The target is a ribosomal-protein-alanine N-acetyltransferase from Mucilaginibacter: MHILNTDRLGLRGLLESDAPQILALRSNAEVNKHLDRAANTTVDEALSFIKKIEAIVGNNEGFYWAITLKDQDDLIGTICYWNLNAANKSAEIGYELHPDYQGQGFMQEAISAVLAFGFNDQHFELITACPKQGNESSVKLLKKTGFSLTGDFTDTETGSTYLDFRMNKADYLKGLS

The starting minibinder is: MRNPGDLSPEQNVRLQFAQFMARYKDKLSDADHAEFRRRLEEAGERYPDDPAGLSKRLNEIEAEFEARVRR

Folding the sequences together gives this model.
């Protein structure tokens, strides 16, 4: 369990009691707009998702946080590392935030804490982020946070194109100064 | 942003292949590319209900082919 705190946020592990807020995120059309995933989950589907994430985290195949406002219990978003590669010390960051909390700098604040965890505590050498092409808010956020666009790739079945953003440890350290 | 809970095994395989190719396609032979695709697809078939096991296997395969890029 890796708990992180920022000025305004708590980052904690997922709980089964998060199922209503997870459903709110995963059923939301604006949240799903730039994701290639099934929408319209039930509470049972949200619980199934939480159990899947608990298994991944328990097997050391990822890190997953619920985002809360400080001193509040309700999940307002999520942020994670997945696609862990021990050989090159890399991970992919993923995140989502309920629309009611967007545009207030919360995700930038969460990303900054998770980057510090990844580079300093977990000793990652490379962090990647792969927004779907057209996800302008994520693109702006990643650039502002210090990620560099290095390429793109396309799912040949759906035709969806993803942008390949990267930050290595040297880039992270430069951004601190 | 995408996360491990959103992808079917087939989607995960396709995207990991596509991302690797975007990074390294000019660094490996066509035969290496075909073998990489085959190995990722085989992993997707073997772990249809085990997201953690699939992730581990895909990353092991990718690390092997990254090592070929460096030889």
């Amino acid at each position: 369990m890796h708990i992180l705190n920022t000025d305004r946020l708590g980052l904690r592990g997922l709980l089964e009691s998060d199922a209503p807020q997870i459903l709110a995120l995963r059923s939301n059309a604006e949240v799903n707009k730039h994701l290639d995933r099934a929408a319209n989950t039930t509470v049972d589907e949200a619980l199934s998702f939480i159990k899947k994430i608990e298994a991944i985290v328990g097997n050391n195949e990822g890190f997953y946080w619920a985002i809360t406002l400080k001193d509040q219990d309700d999940l307002i978003g999520t942020i994670c590392y997945w696609n862990l590669n021990a050989a090159n010390k890399s991970a992919e960051i993923g995140y989502e935030l309920h629309p009611d909390y967007q545009g207030q700098g919360f995700m930038q604040e969460a990303i900054s804490a998770v980057l510090a965890f990844g580079f300093n505590d977990q000793h990652f050498e490379l962090i990647t982020a792969c927004p779907k092409q057209g996800n302008e808010s994520s693109v702006k956020l990643l650039k502002k946070t210090g990620f560099s666009l290095t390429g793109d790739f396309t799912d040949t079945e759906t035709g969806s194109t993803y942008l390949d953003f990267r930050m290595n440890k040297a880039d992270y350290l430069k951004g601190l100064s | 942003m995408r996360n491990p809970g959103d992808l079917s095994p087939e989607q995960n395989v396709r995207l990991q292949f596509a991302q690797f190719m975007a990074r390294y396609k000019d660094k490996l032979s066509d035969a290496d590319h075909a073998e990489f695709r085959r190995r990722l697809e085989e992993a997707g078939e073997r772990y249809p209900d085990d997201p953690a096991g699939l992730s581990k296997r895909l990353n092991e395969i990718e690390a092997e082919f990254e090592a070929r890029v460096r030889r």

All structures and effects on binding described here are computed estimates, presumably reasonable but never measured.

How does changing binder Leu7 to Glu and Leu58 to Met affect binding, when loop residue Leu7 rests against target Trp82 and Leu58, in helix 3, makes no lasting target contact? Favorably: predicted binding improves, and this variant becomes the baseline. Neither new residue holds the target, but binder Asn3 gains hydrogen bonds to target Tyr64 and Glu96, so the loop may settle better.

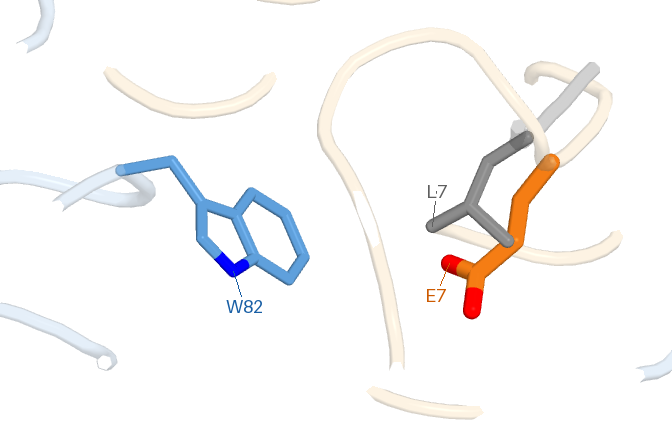
Leu7 to Glu near target Trp82, with the old side chain gray, the new one orange and target residues blue. Only one of the repeated predictions is pictured each time, with dashes for its possible hydrogen bonds; the description keeps to bonds found in a majority of the models.

Binder Leu15, in helix 1, lies against target Phe153, Asp155 and Tyr162, while binder Ala22 grazes target Asp152 and Phe153. Would Leu15 to Arg with Ala22 to Val make a stronger or weaker candidate? Much weaker, the prediction suggests. Arg15 pairs with target Glu92 and binder Arg2 loses that salt bridge, so the arginines may compete.

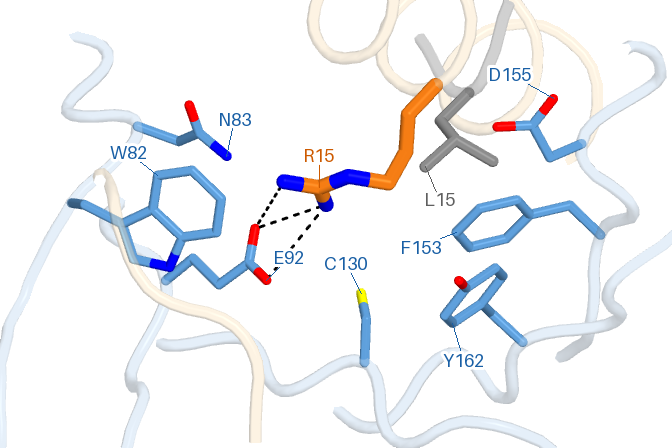
Leu15 to Arg among target Trp82, Glu92 and Phe153.

Binder Met1 nestles among target Gly94, Tyr95 and Ala129 through Pro131, and helix 1's Arg14 forms a salt bridge with target Asp155. Met1 to Phe with Arg14 to Lys: good idea or bad? Neither, really; predicted binding holds steady, and the baseline stays. Phe1 additionally reaches target Ser138 and Leu142, and Lys14 pairs with target Glu157, probably preserving both roles.

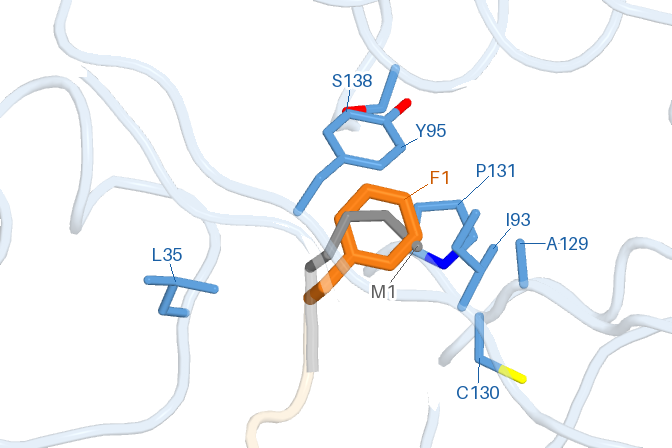
Met1 to Phe among target Tyr95, Pro131 and Ser138.

Binder Ala18 and Gln19, in helix 1, touch target Phe153, and Gln19 hydrogen-bonds to target Asp164. Does Ala18 to Phe with Gln19 to Trp bind more strongly than the baseline? No, it is predicted to be weaker. Trp19 keeps those contacts, but Phe18 lies along target Thr154 through Thr156, and binder Leu15 loses target Asp155, suggesting crowding.

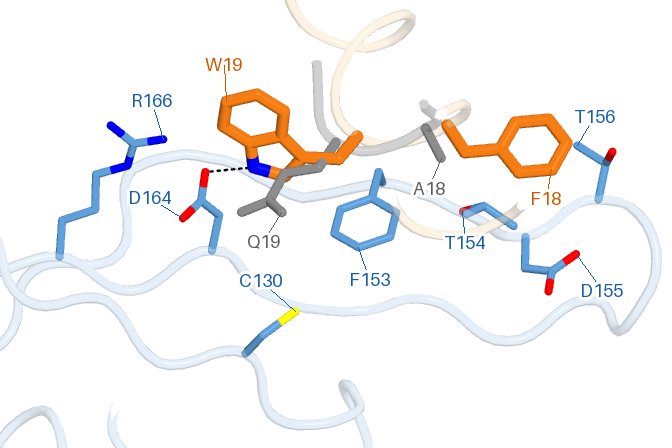
Ala18 to Phe and Gln19 to Trp near target Phe153, Asp155 and Asp164.

What follows from changing binder Gln19 to Phe and Arg23 to Leu, when Gln19 bonds to target Asp164 and Arg23 leans against target Arg166? Predicted binding suffers greatly. Phe19 meets target Thr128, Cys130 and Phe153, and Leu23 still touches target Arg166. Losing polar groups near the target's Asp164 may outweigh any relief of charge repulsion.

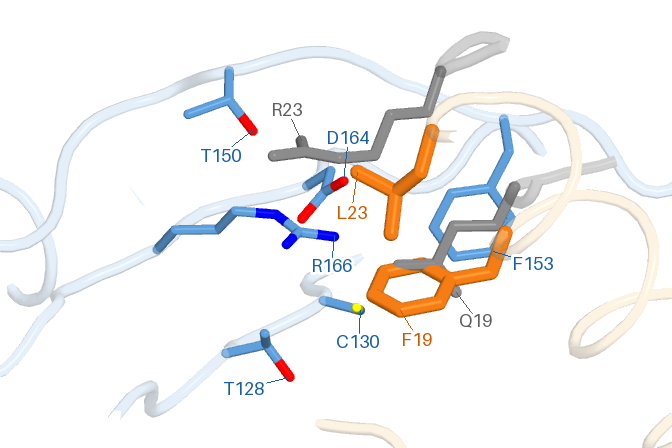
Gln19 to Phe and Arg23 to Leu near target Phe153, Asp164 and Arg166.

Binder Arg2 touches target Trp82 and Tyr162 and pairs with Glu92, while binder Leu15 covers the target's Phe153 patch. Would Arg2 to Ala with Leu15 to Arg be stronger or weaker? Far weaker, by prediction. Ala2 makes a backbone hydrogen bond to target Trp82, and Arg15 again takes target Glu92. Losing leucine's hydrophobic fit is a plausible cause.

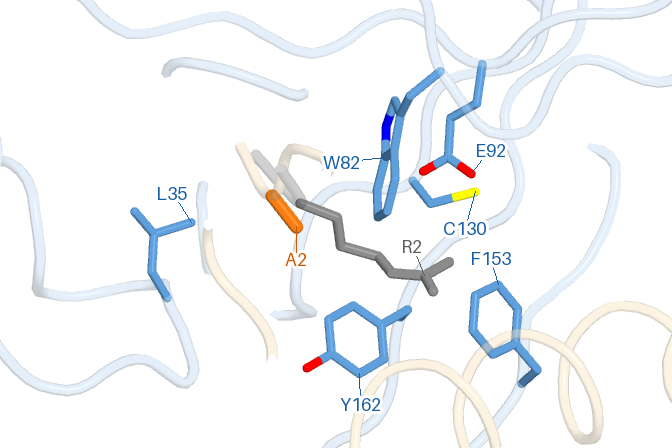
Arg2 to Ala near target Trp82, Glu92 and Tyr162.

Binder Met1 fills the pocket by target Tyr95, and loop residue Pro4 meets target Ile56, Tyr64 and Trp82. Is Met1 to Tyr with Pro4 to Phe a good or bad idea? Neither; modelled binding barely moves, and the baseline stands. Tyr1 trades target Ala129 through Pro131 for hydrogen bonds to the target backbone, while Phe4 adds target Ile53 and Cys80. Gains and losses may cancel.

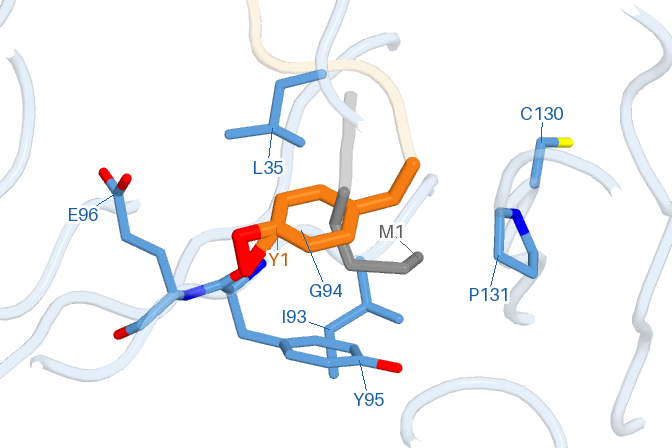
Met1 to Tyr near target Leu35, Tyr95 and Glu96.

Binder Arg14 pairs with target Asp155, which binder Leu15 also touches. Is a variant with Arg14 to Glu and Leu15 to Phe stronger than the baseline? No, it is computed to be weaker. Phe15 keeps the aromatic contacts and Glu14 hydrogen-bonds to target Thr156, but the salt bridge disappears. An acid probably suits this acidic patch poorly.

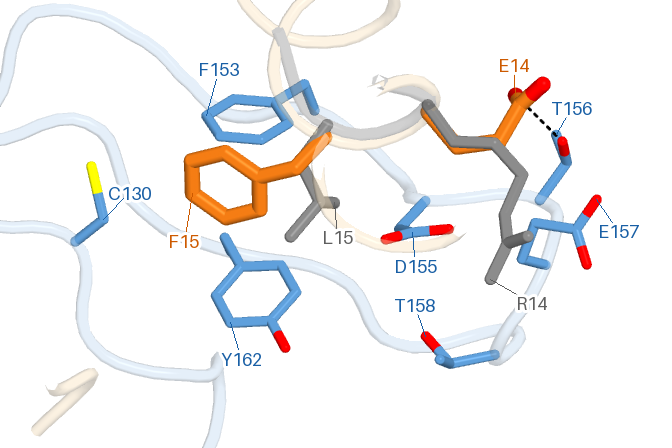
Arg14 to Glu and Leu15 to Phe near target Phe153, Asp155 and Glu157.

Binder Asn3 hydrogen-bonds to target Tyr64 and Glu96, and helix 1's Gln16 brushes target Asn83. What do Asn3 to Ser and Gln16 to Leu do? Predicted binding is essentially unaltered, and neither is kept. Ser3 loses those bonds and Leu16 has no stable partner, but a new hydrogen bond from binder Ser55 to target Glu61 may compensate.

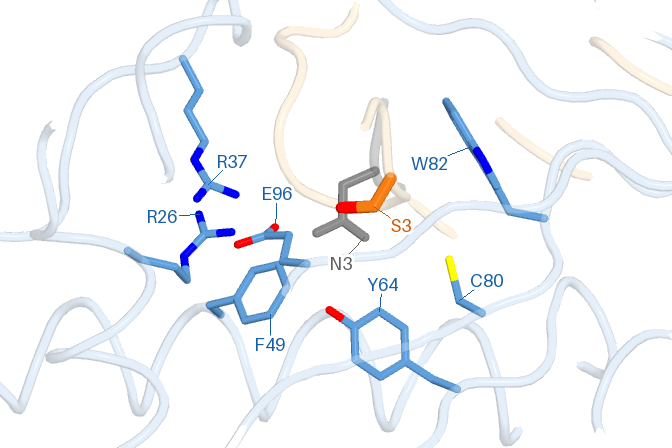
Asn3 to Ser near target Tyr64 and Glu96.

Binder Arg14 contacts target Asp155 and Glu157, while binder Arg23 sits beside the like-charged target Arg166. Would Arg14 to Lys with Arg23 to Asp strengthen or weaken the candidate? It is predicted to weaken sharply, although Lys14 pairs with both acids and Asp23 with Arg166. These contacts do not explain the drop, but binder Arg2, Pro4 and Leu15 each lose some packing, which might contribute.

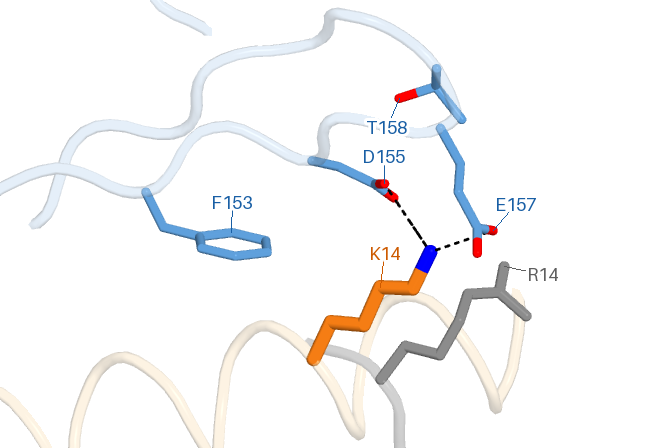
Arg14 to Lys near target Asp155 and Glu157.

Binder Arg2 pairs with target Glu92 and, like binder Pro4, touches target Trp82. Arg2 to Ala with Pro4 to Phe: good idea or bad? Neither; expected binding stays level, so the baseline remains. Ala2 bonds through the backbone to target Trp82, and Phe4 reaches target Ile53, Gly62 and Tyr81. Either the salt bridge is dispensable or the ring offsets its loss.

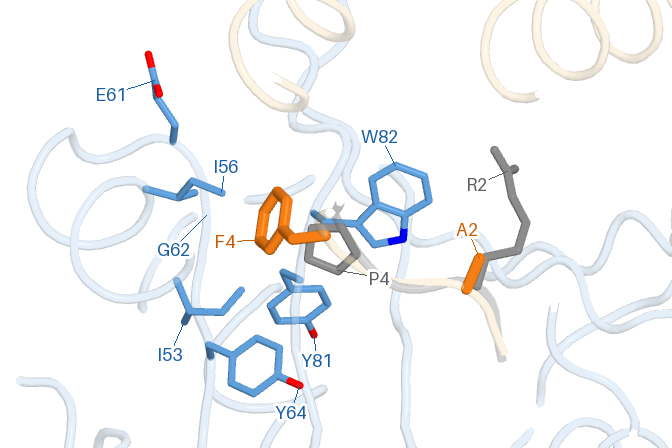
Pro4 to Phe and Arg2 to Ala near target Ile53, Ile56 and Trp82.

Binder Asp26, in a loop, has no regular target partner, and helix 3's Ser55 hydrogen-bonds to target Asn83. Does Asp26 to Gly with Ser55 to Tyr bind more strongly than the baseline? Yes, it is predicted to, and it becomes the baseline. Tyr55 lies against target Ile56 and Trp82, plausibly covering hydrophobic surface, though Gly26 could help indirectly.

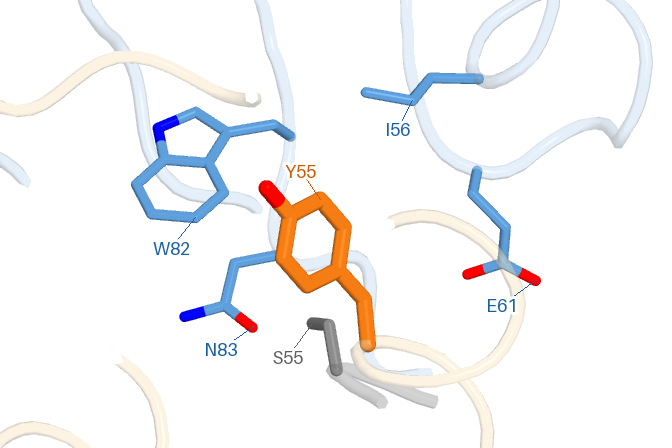
Ser55 to Tyr near target Ile56, Trp82 and Asn83.

In the binder's helix 3, Lys56 touches target Glu61 and Glu62 skims target Asn85. What is the effect of Lys56 to Asn with Glu62 to Asn? Unfavorable: modelled binding suffers. Both asparagines keep the same neighbors, so the cause may be the lost positive charge near target Glu61, or binder Gln19 losing its bond to target Asp164.

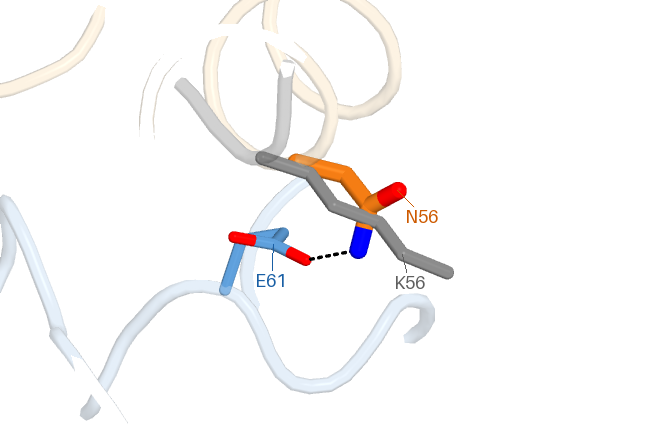
Lys56 to Asn beside target Glu61.

Binder Val13, in helix 1, makes no persistent target contact, while Tyr55 covers target Ile56 and Trp82. Would Val13 to Leu with Tyr55 to Ser be stronger or weaker? Neither; it seems equivalent in prediction, and the baseline is retained. Neither new residue engages the target, which casts doubt on how much the tyrosine itself contributes.

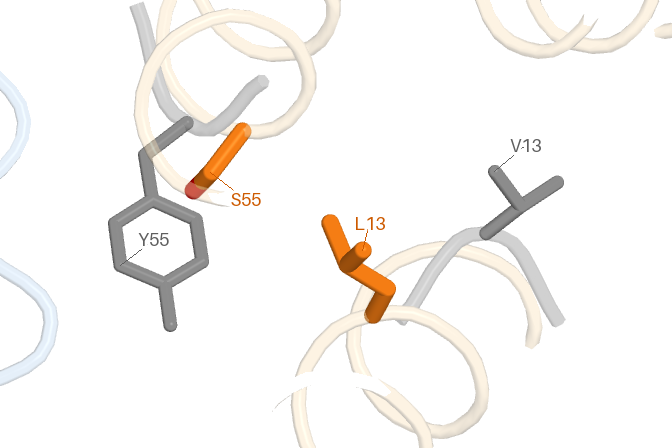
Tyr55 to Ser and Val13 to Leu, with the old binder overlaid on the new pose and no target residue near enough to draw.

Binder Asp6, in the opening loop, forms salt bridges with target Arg26 and Arg37, and helix 1's Gln11 grazes target Asp36, Asp155 and Tyr162. Is Asp6 to Trp with Gln11 to Arg a good or bad idea? Bad; predicted binding drops steeply. Trp6 lies instead among target Phe49, Lys52, Ile53, Ile56 and Tyr64, and Arg11 pairs with target Asp36. Binder Met1 and Pro4 lose some contacts, suggesting that the loop shifts without its charged anchor.

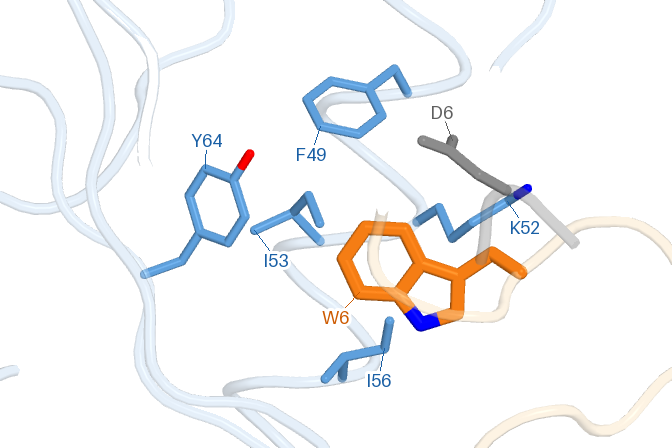
Asp6 to Trp near target Phe49, Ile53 and Tyr64, with the old binder overlaid on the new pose.

The best design overall, predicted to bind far better than the start, carries Leu7 to Glu, Asp26 to Gly, Ser55 to Tyr and Leu58 to Met: MRNPGDESPEQNVRLQFAQFMARYKGKLSDADHAEFRRRLEEAGERYPDDPAGLYKRMNEIEAEFEARVRR

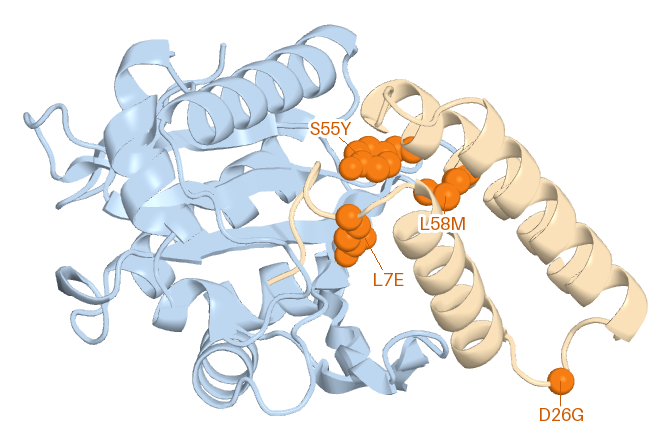
The final complex, with the target pale blue, the binder pale orange and side chains that differ from the start as orange spheres.

The predictions favor an interface carried largely by the binder's opening loop and helix 1, although paired changes make each position's role an inference. In the loop, they favor methionine or an aromatic residue at position 1, proline or phenylalanine at 4 against target Trp82, and an acid at 6 facing target Arg26 and Arg37. Positions 2 and 3 appear more forgiving.

In helix 1, they favor a positive charge at 14 for target Asp155 and Glu157, leucine at 15 and a small residue at 18 against target Phe153, and a hydrogen-bond donor at 19 and arginine at 23 near target Asp164. In helix 3, they favor lysine at 56 beside target Glu61, while tyrosine at 55 fits but may be optional.

The predictions argue against tryptophan at binder position 6, an acid at 14, arginine at 15, bulky rings at 18 and 19 together, and leucine or aspartate at 23, even where these make new contacts.